# A minibinder for a pseudouridine synthase, side chain by side chain

Our target was a pseudouridine synthase from Pasteurellaceae.

Target sequence: MKKYLITITSLLLPSTMGFAATADIAPEPPMMVLTTIDFSGEVPKSLNSTTYSISNKKIQLCWEVINVPFTAQNKTTEIFNSPAKSTMRGGQGDNVVSTKDGKMHTITSQMKSVNNEFIRRCWKFDNTDPIGDYTLDLQINDTIFPTQKFKIVK

Starting minibinder, 72 residues long: MKEFEDQNLKEDIVYLMFAIKINAGLMKPQKNVKNTPEYKEAMAELKKKSEAELRAEFRELAKEYIKQQLEQ

Predicted structure:
């Protein structure tokens, strides 16, 4: 039987020593999750899956990040590679550049973080999007994440 | 296309708390979350906290939320 002893008090109280607060707690690295999320409830549920069924009208494909060096506005670059010719439209104010064959789409955005600590962005796909294997490359400011893979299915 | 909305920090904290529980199977997804006793109780506790305490709490919850998903 595993017991998790989370001593929240000890983590929150060491701030009494300035050197100890900054020196003893190294910043964690930037982290990214790509997953489908079910938005049928008011609080969304992560499905822990990168397989997107376009028949499911309640999901979106979302990336979520923490521990990025955020600023008031964050330059965000998303590069999608599709398995066949497709169109992608960004949100208001985004810049979208697509290759001639329609298989690579670069979306540049300015995004705010939540509390300077978290960004989530979600995309909907539908029956106009090709079935198959996709990749996503994400950069936020100077932080570049490893390539992510997802699949669109019926 | 939906983008992430700016939210009140207290509401963002409660949404993360609930998201963590929902992902763990300890709470069912539901509509009208703001009308539940659990939401109202959590908000009442957060109203007692300073901005610094709220920011620290959000930071820890965001880490727990992401790590939970990476460990699934």
């Amino acid at each position: 039987m595993k017991k998790y002893l989370i001593t929240i008090t000890s983590l929150l109280l060491p701030s009494t020593m300035g050197f100890a607060a900054t020196a003893d707690i190294a910043p964690e690295p930037p982290m990214m999750v790509l997953t489908t999320i079910d938005f049928s409830g008011e609080v969304p549920k992560s499905l822990n899956s990168t397989t997107y069924s376009i028949s499911n009208k309640k999901i979106q494909l979302c990336w979520e990040v923490i521990n990025v060096p955020f600023t008031a506005q964050n330059k965000t670059t998303e590069i999608f590679n599709s398995p066949a010719k497709s169109t992608m439209r960004g949100g208001q104010g985004d810049n979208v550049v697509s290759t001639k064959d329609g298989k690579m789409h670069t979306i540049t955005s300015q995004m705010k973080s939540v509390n300077n600590e978290f960004i989530r962005r979600c995309w909907k796909f539908d029956n106009t999007d090709p079935i198959g294997d996709y990749t996503l490359d994400l950069q936020i400011n100077d932080t570049i994440f490893p390539t992510q893979k997802f699949k669109i299915v019926k | 296309m939906k983008e992430f909305e700016d939210q009140n920090l207290k509401e963002d904290i409660v949404y993360l708390m609930f998201a963590i529980k929902i992902n763990a199977g300890l709470m069912k997804p539901q509509k009208n979350v703001k009308n539940t006793p659990e939401y109202k109780e959590a908000m009442a506790e957060l109203k007692k906290k300073s901005e610094a305490e709220l920011r620290a709490e959000f930071r820890e919850l965001a880490k727990e939320y992401i790590k939970q998903q990476l460990e699934q």

The site on the target combined strands, carrying Met31, Val33, Glu64, Ile66 and Arg120, with loops that included Ser40 through Ser46 and the region from Val114 to Phe118. All structures and binding effects here were computed, not measured.

A script chose the replacements. Each mutant was built on the best design so far, which we will call the baseline, and compared with it.

## The binder's loop and the far end of helix 4

We began with N32R/K63N: predicted binding deteriorated sharply versus the baseline. In the binder's loop, Asn32 had made a backbone hydrogen bond to target Glu42, while Lys63 in helix 4 had rested against target Glu28 and Ile66. The mutant could not be placed reliably on the target, and because the replacements came together, we cannot blame either alone. Neither was kept.

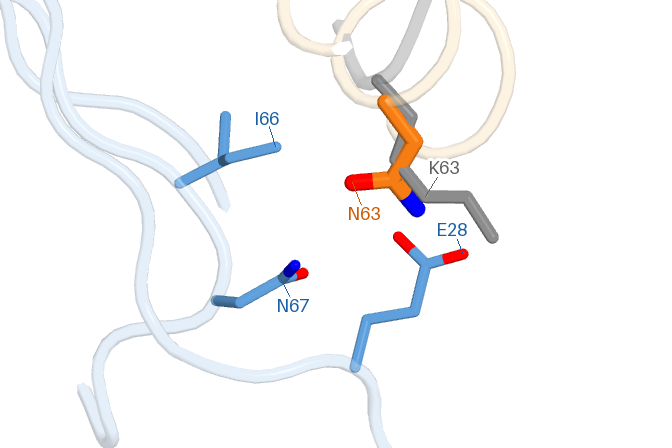
K63N overlaid on the earlier pose, with the old side chain gray, the new one orange, and target Glu28, Ile66 and Asn67 blue. Each close-up shows one of several predicted models, with close polar atoms joined by dashes; the text follows the consensus of the predictions, so the two can differ.

Put simply, the next replacement, L70K, made the modelled binder stick far less tightly. Leu70, near the end of binder helix 4, had lain against target Val33. With lysine there, no dependable binding arrangement emerged. A charged side chain was probably a poor partner for this nonpolar patch of strand, and leucine stayed.

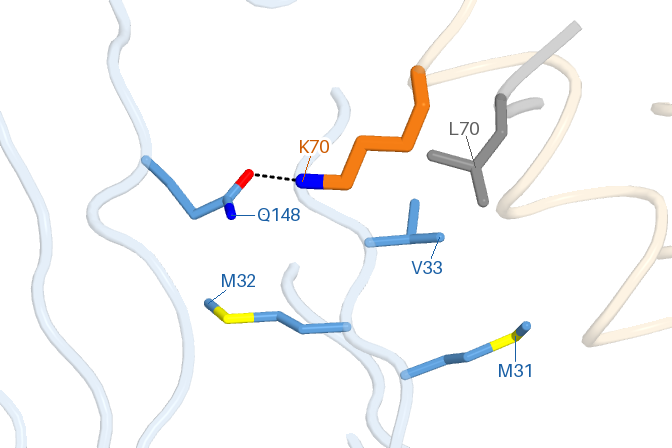
L70K beside target Met31, Met32, Val33 and Gln148.

If V33H were made, binding would probably be severely compromised, so that mutant was dropped too. The binder's own Val33, in its loop, had nestled against target Glu42 and Val43 and made a backbone hydrogen bond to Glu42. Histidine, larger and more polar, may have fitted that spot badly, although the complex was too uncertain to show how.

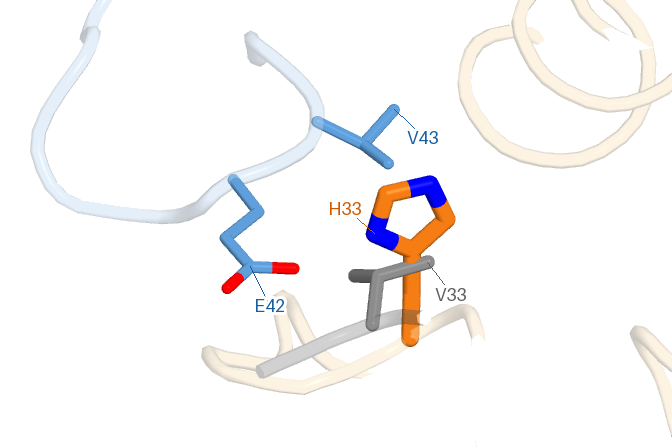
The binder's V33H replacement near target Glu42 and Val43.

Next came Y65N: computed binding fell far below the baseline. From helix 4, binder Tyr65 had hydrogen-bonded to target Ser46, Glu64 and Arg120 while pressing against Glu64 and Phe118. Tyrosine offers both a broad ring and a polar tip, and asparagine presumably lacked the surface and reach to stand in for it. The mutant had no trustworthy placement and was discarded.

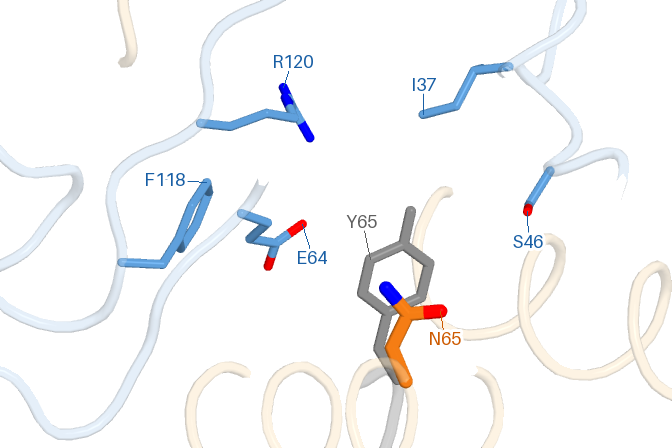
Y65N among target Ile37, Ser46, Glu64, Phe118 and Arg120.

In plain terms, L70Y made the binder stick less tightly in the prediction. Where leucine had met target Val33, tyrosine found no steady partner. The binder shifted, and its Pro29 lost contact with target Lys45. Taken with the lysine mutant, this suggested that position 70 suited a moderately sized aliphatic side chain, and leucine again remained.

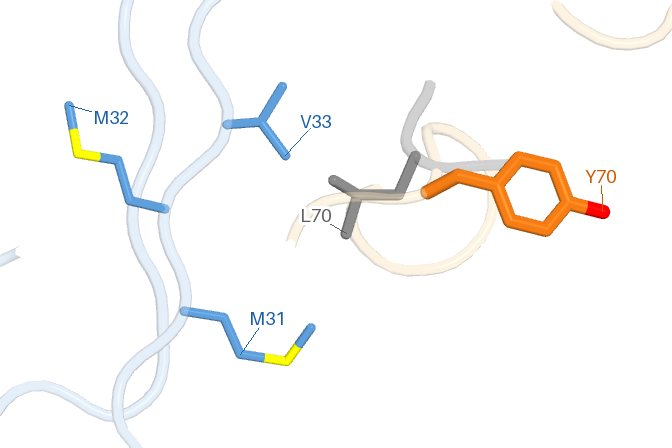
L70Y beside target Met31, Met32 and Val33.

Were Q69V made, binding would probably be weakened. Gln69 in binder helix 4 had touched target Val33 and Ser46 and hydrogen-bonded to Ser46 and Glu64. Valine lay against target Val33 and Thr35, but its side chain could form no such bonds, a likely source of the penalty. The binder also moved, loosening contacts made by its Pro29, Lys63 and Ile66. The starting design was still our baseline.

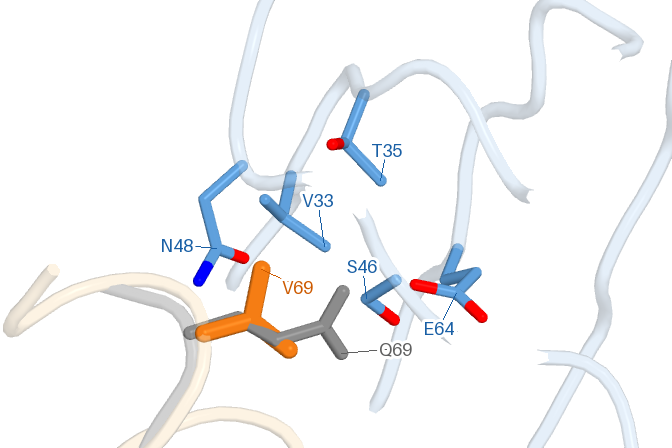
Q69V with target Val33, Thr35, Ser46, Asn48 and Glu64.

## Around the target's Glu42 and Asn115 loops

Then came N32T/E60K: predicted binding improved over the baseline. In the binder's loop, Thr32 only grazed target Glu42, giving up the backbone hydrogen bond that Asn32 had made. Position 60 in helix 4 had no steady target contact before or after. But the binder resettled, its Lys31 gaining a backbone-to-backbone hydrogen bond with target Glu42 and its Asn23 a further hydrogen bond to target Ser46. Those bonds may explain the gain, though neither replacement can be credited alone. Both entered the baseline.

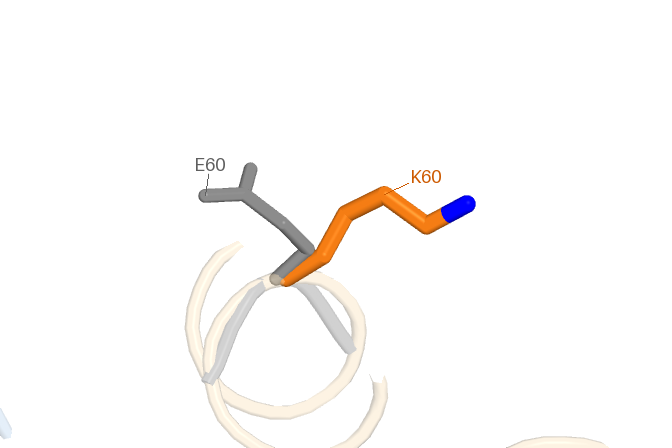
E60K, with no target residue near enough to be drawn.

Put simply, F58L loosened the binder's predicted grip. Phe58 in binder helix 4 had spread across target Val114, Asn115, Glu117 and Phe118, whereas leucine reached only Asn115. Binder Tyr65 also lost its hydrogen bond to target Ser46. Being hydrophobic was apparently not enough here, and the breadth of the ring seemed to matter. Phenylalanine was retained.

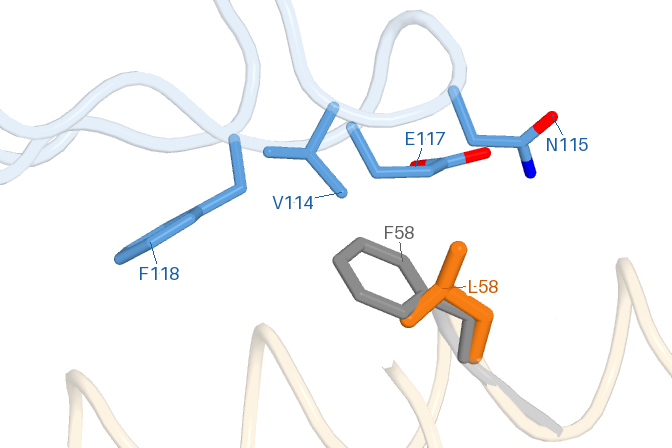
F58L facing target Val114, Asn115, Glu117 and Phe118.

If D12N were made, binding would probably be improved, and this mutant became the baseline. In binder helix 1, Asp12 had leaned on target Val114, while Asn12 hydrogen-bonded to target Asn115 instead. An amide is about the size of a carboxylate but is neutral and can donate hydrogen bonds, which may have suited this loop. The gain came despite a shift that separated binder Arg55 from target Asn115 and broke the bond between binder Tyr65 and target Ser46.

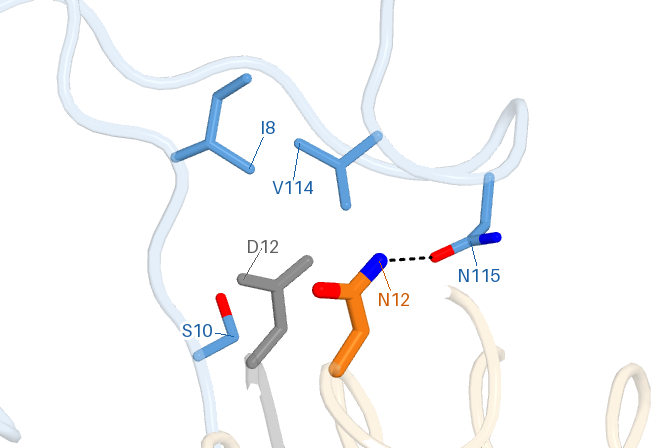
D12N with target Ile8, Ser10, Val114 and Asn115.

With F18R/E64K, computed binding deteriorated versus this new baseline. In binder helix 2, Arg18 still touched target Val43, as phenylalanine had, and position 64 in helix 4 had no steady contact either way. However, the binder shifted, losing the hydrogen bonds from its Asn12 to target Asn115 and its Asn23 to target Ser46, along with the contact between its Val33 and target Val43. A charge beside that nonpolar valine may have been unwelcome, but the replacements were not separated. Both were dropped.

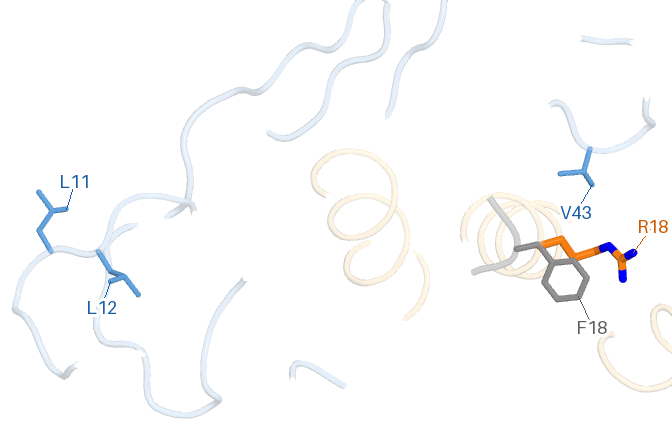
F18R near target Leu11, Leu12 and Val43.

## The margins of the interface

In short, L26D/K60E left the modelled binder sticking about as before. Neither binder position, 26 in the loop or 60 in helix 4, held a steady target contact in either form. Target Asn115 exchanged its hydrogen bond with binder Asn12 for one with Arg55. Restoring Glu60 without evident cost hinted that Lys60 was dispensable, although the accompanying replacement left that uncertain. The baseline stood.

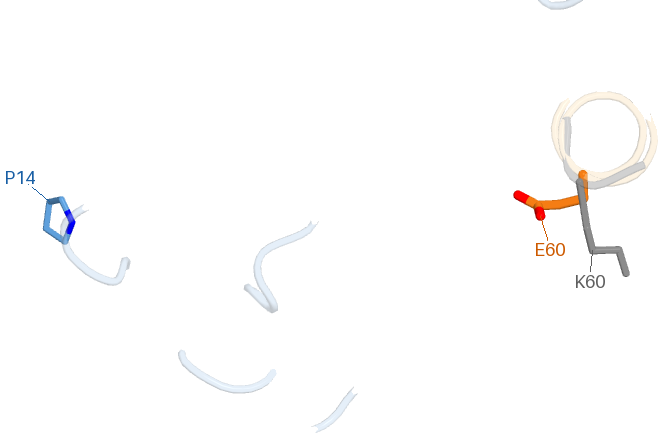
K60E with target Pro14.

If K10A were made, binding would probably be essentially untouched. Neither lysine nor alanine at this position in binder helix 1 engaged the target steadily. Once more, binder Asn12 let go of target Asn115 while binder Arg55 took it up, now with both hydrogen bonding and packing. These alternative ways of holding Asn115 may have been roughly equivalent. The baseline kept Lys10.

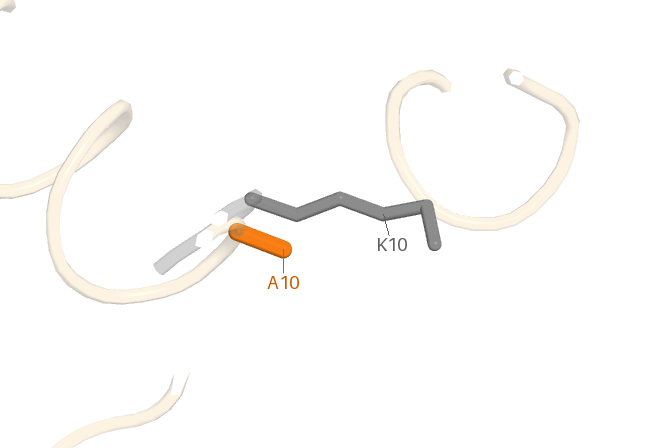
K10A, with no target residue close enough to appear.

## The contact faces of helices 2 and 4

For I22R/F58Y, predicted binding deteriorated steeply versus the baseline, and the pair was rejected. Ile22 in binder helix 2 had sat against target Val43 and Lys45, and binder Phe58 had covered the target's Asn115 loop. Arginine brought a charge, and tyrosine a hydroxyl, into places that nonpolar side chains had filled. Either could have been disruptive, but there was no reliable complex to inspect.

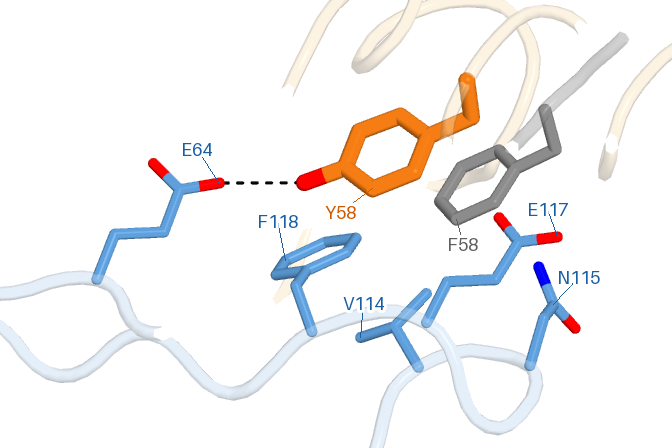
F58Y among target Glu64, Val114, Asn115, Glu117 and Phe118.

Put simply, A19L made the binder stick much less tightly in the model. Ala19 in binder helix 2 had only brushed target Val43 and Pro44, and leucine made fuller contact with both. Yet the binder moved. Its Tyr15 left target Glu42 for Pro44 and Arg120, and its Asn23 lost a hydrogen bond to target Ser46. The extra bulk seemed to have levered neighbouring residues out of place, and alanine stayed.

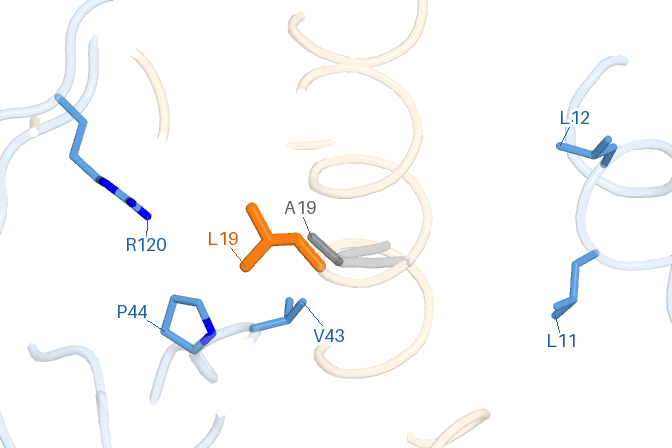
A19L with target Leu11, Leu12, Val43, Pro44 and Arg120.

Were K67P made, binding would probably be badly compromised. Lys67 in binder helix 4 had formed a salt bridge with target Glu28 and lain along Met31. Proline kept the Met31 contact but lost the salt bridge, and as the binder shifted, its Asn23 lost a hydrogen bond to target Ser46. Lacking a backbone amide hydrogen, proline may also have distorted the helix. It was not carried forward.

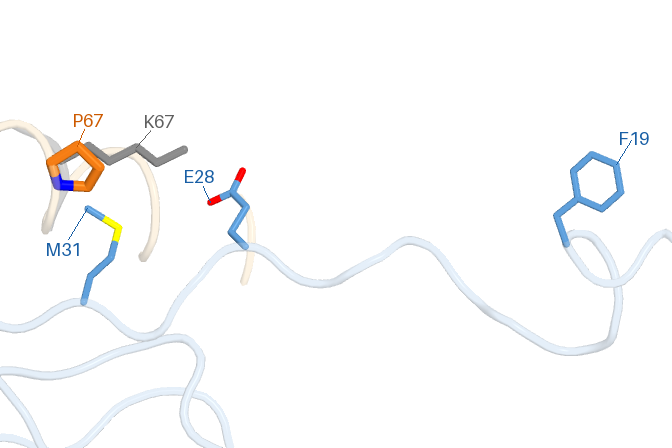
K67P near target Phe19, Glu28 and Met31.

Then F58V: computed binding dropped far below the baseline, which stayed unchanged. Valine touched target Asn115 and Glu117 but missed Val114 and Phe118, which phenylalanine had reached. In the shifted complex, binder Tyr65 and Ile66 also left target Phe118. Binder Ala62 now met that ring, and binder Lys63 formed a salt bridge with target Glu28, evidently without compensating. As with leucine, lost coverage was a plausible cause, perhaps worsened by valine's poor fit to helices.

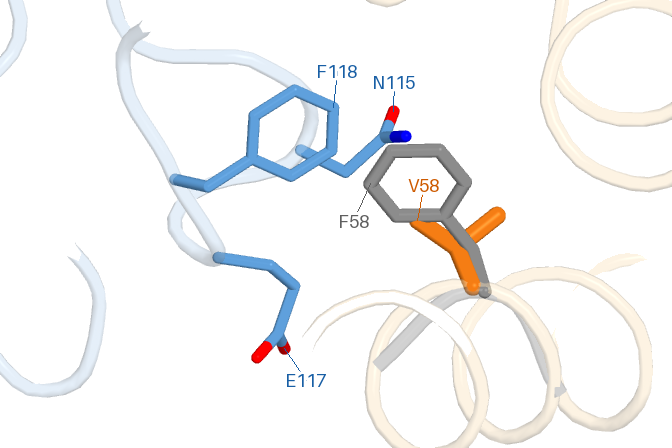
F58V, with the old binder overlaid on the new pose beside target Asn115, Glu117 and Phe118.

## The interface as a whole

The best design overall carried D12N/N32T/E60K. It was predicted to bind far better than the starting design, with a confidently modelled interface.

Final sequence: MKEFEDQNLKENIVYLMFAIKINAGLMKPQKTVKNTPEYKEAMAELKKKSEAELRAEFRKLAKEYIKQQLEQ

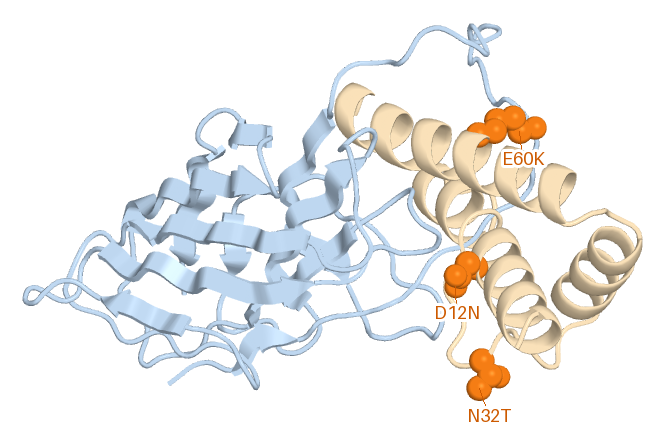
The final complex, with the target pale blue, the binder pale orange and the side chains that differ from the start as orange spheres.

So what did this target want from a binder? Along binder helix 4, the predictions favored a broad phenylalanine at 58 over the target's Asn115 loop, and a tyrosine at 65 reaching target Glu64, Phe118 and Arg120. Further along, they favored lysine at 67 opposite target Glu28, a hydrogen-bonding glutamine at 69, and an aliphatic leucine at 70 against target Val33.

Around target Val43, the favored arrangement was a nonpolar cluster of binder Phe18, Ile22 and Val33, with a small alanine at 19, although positions 18 and 22 were changed only in paired replacements. Hydrogen bonds framed that cluster, from binder Tyr15 and the loop backbone to target Glu42, and from binder Asn23 to target Ser46. At binder position 12, a neutral amide was preferred to an acid, while Thr32 and Lys60 were favored only as a pair.

The predictions argued against shrinking the binder's aromatics at 58 and 65, adding bulk at 19, placing charged or larger polar groups at its nonpolar contacts, and putting proline into helix 4.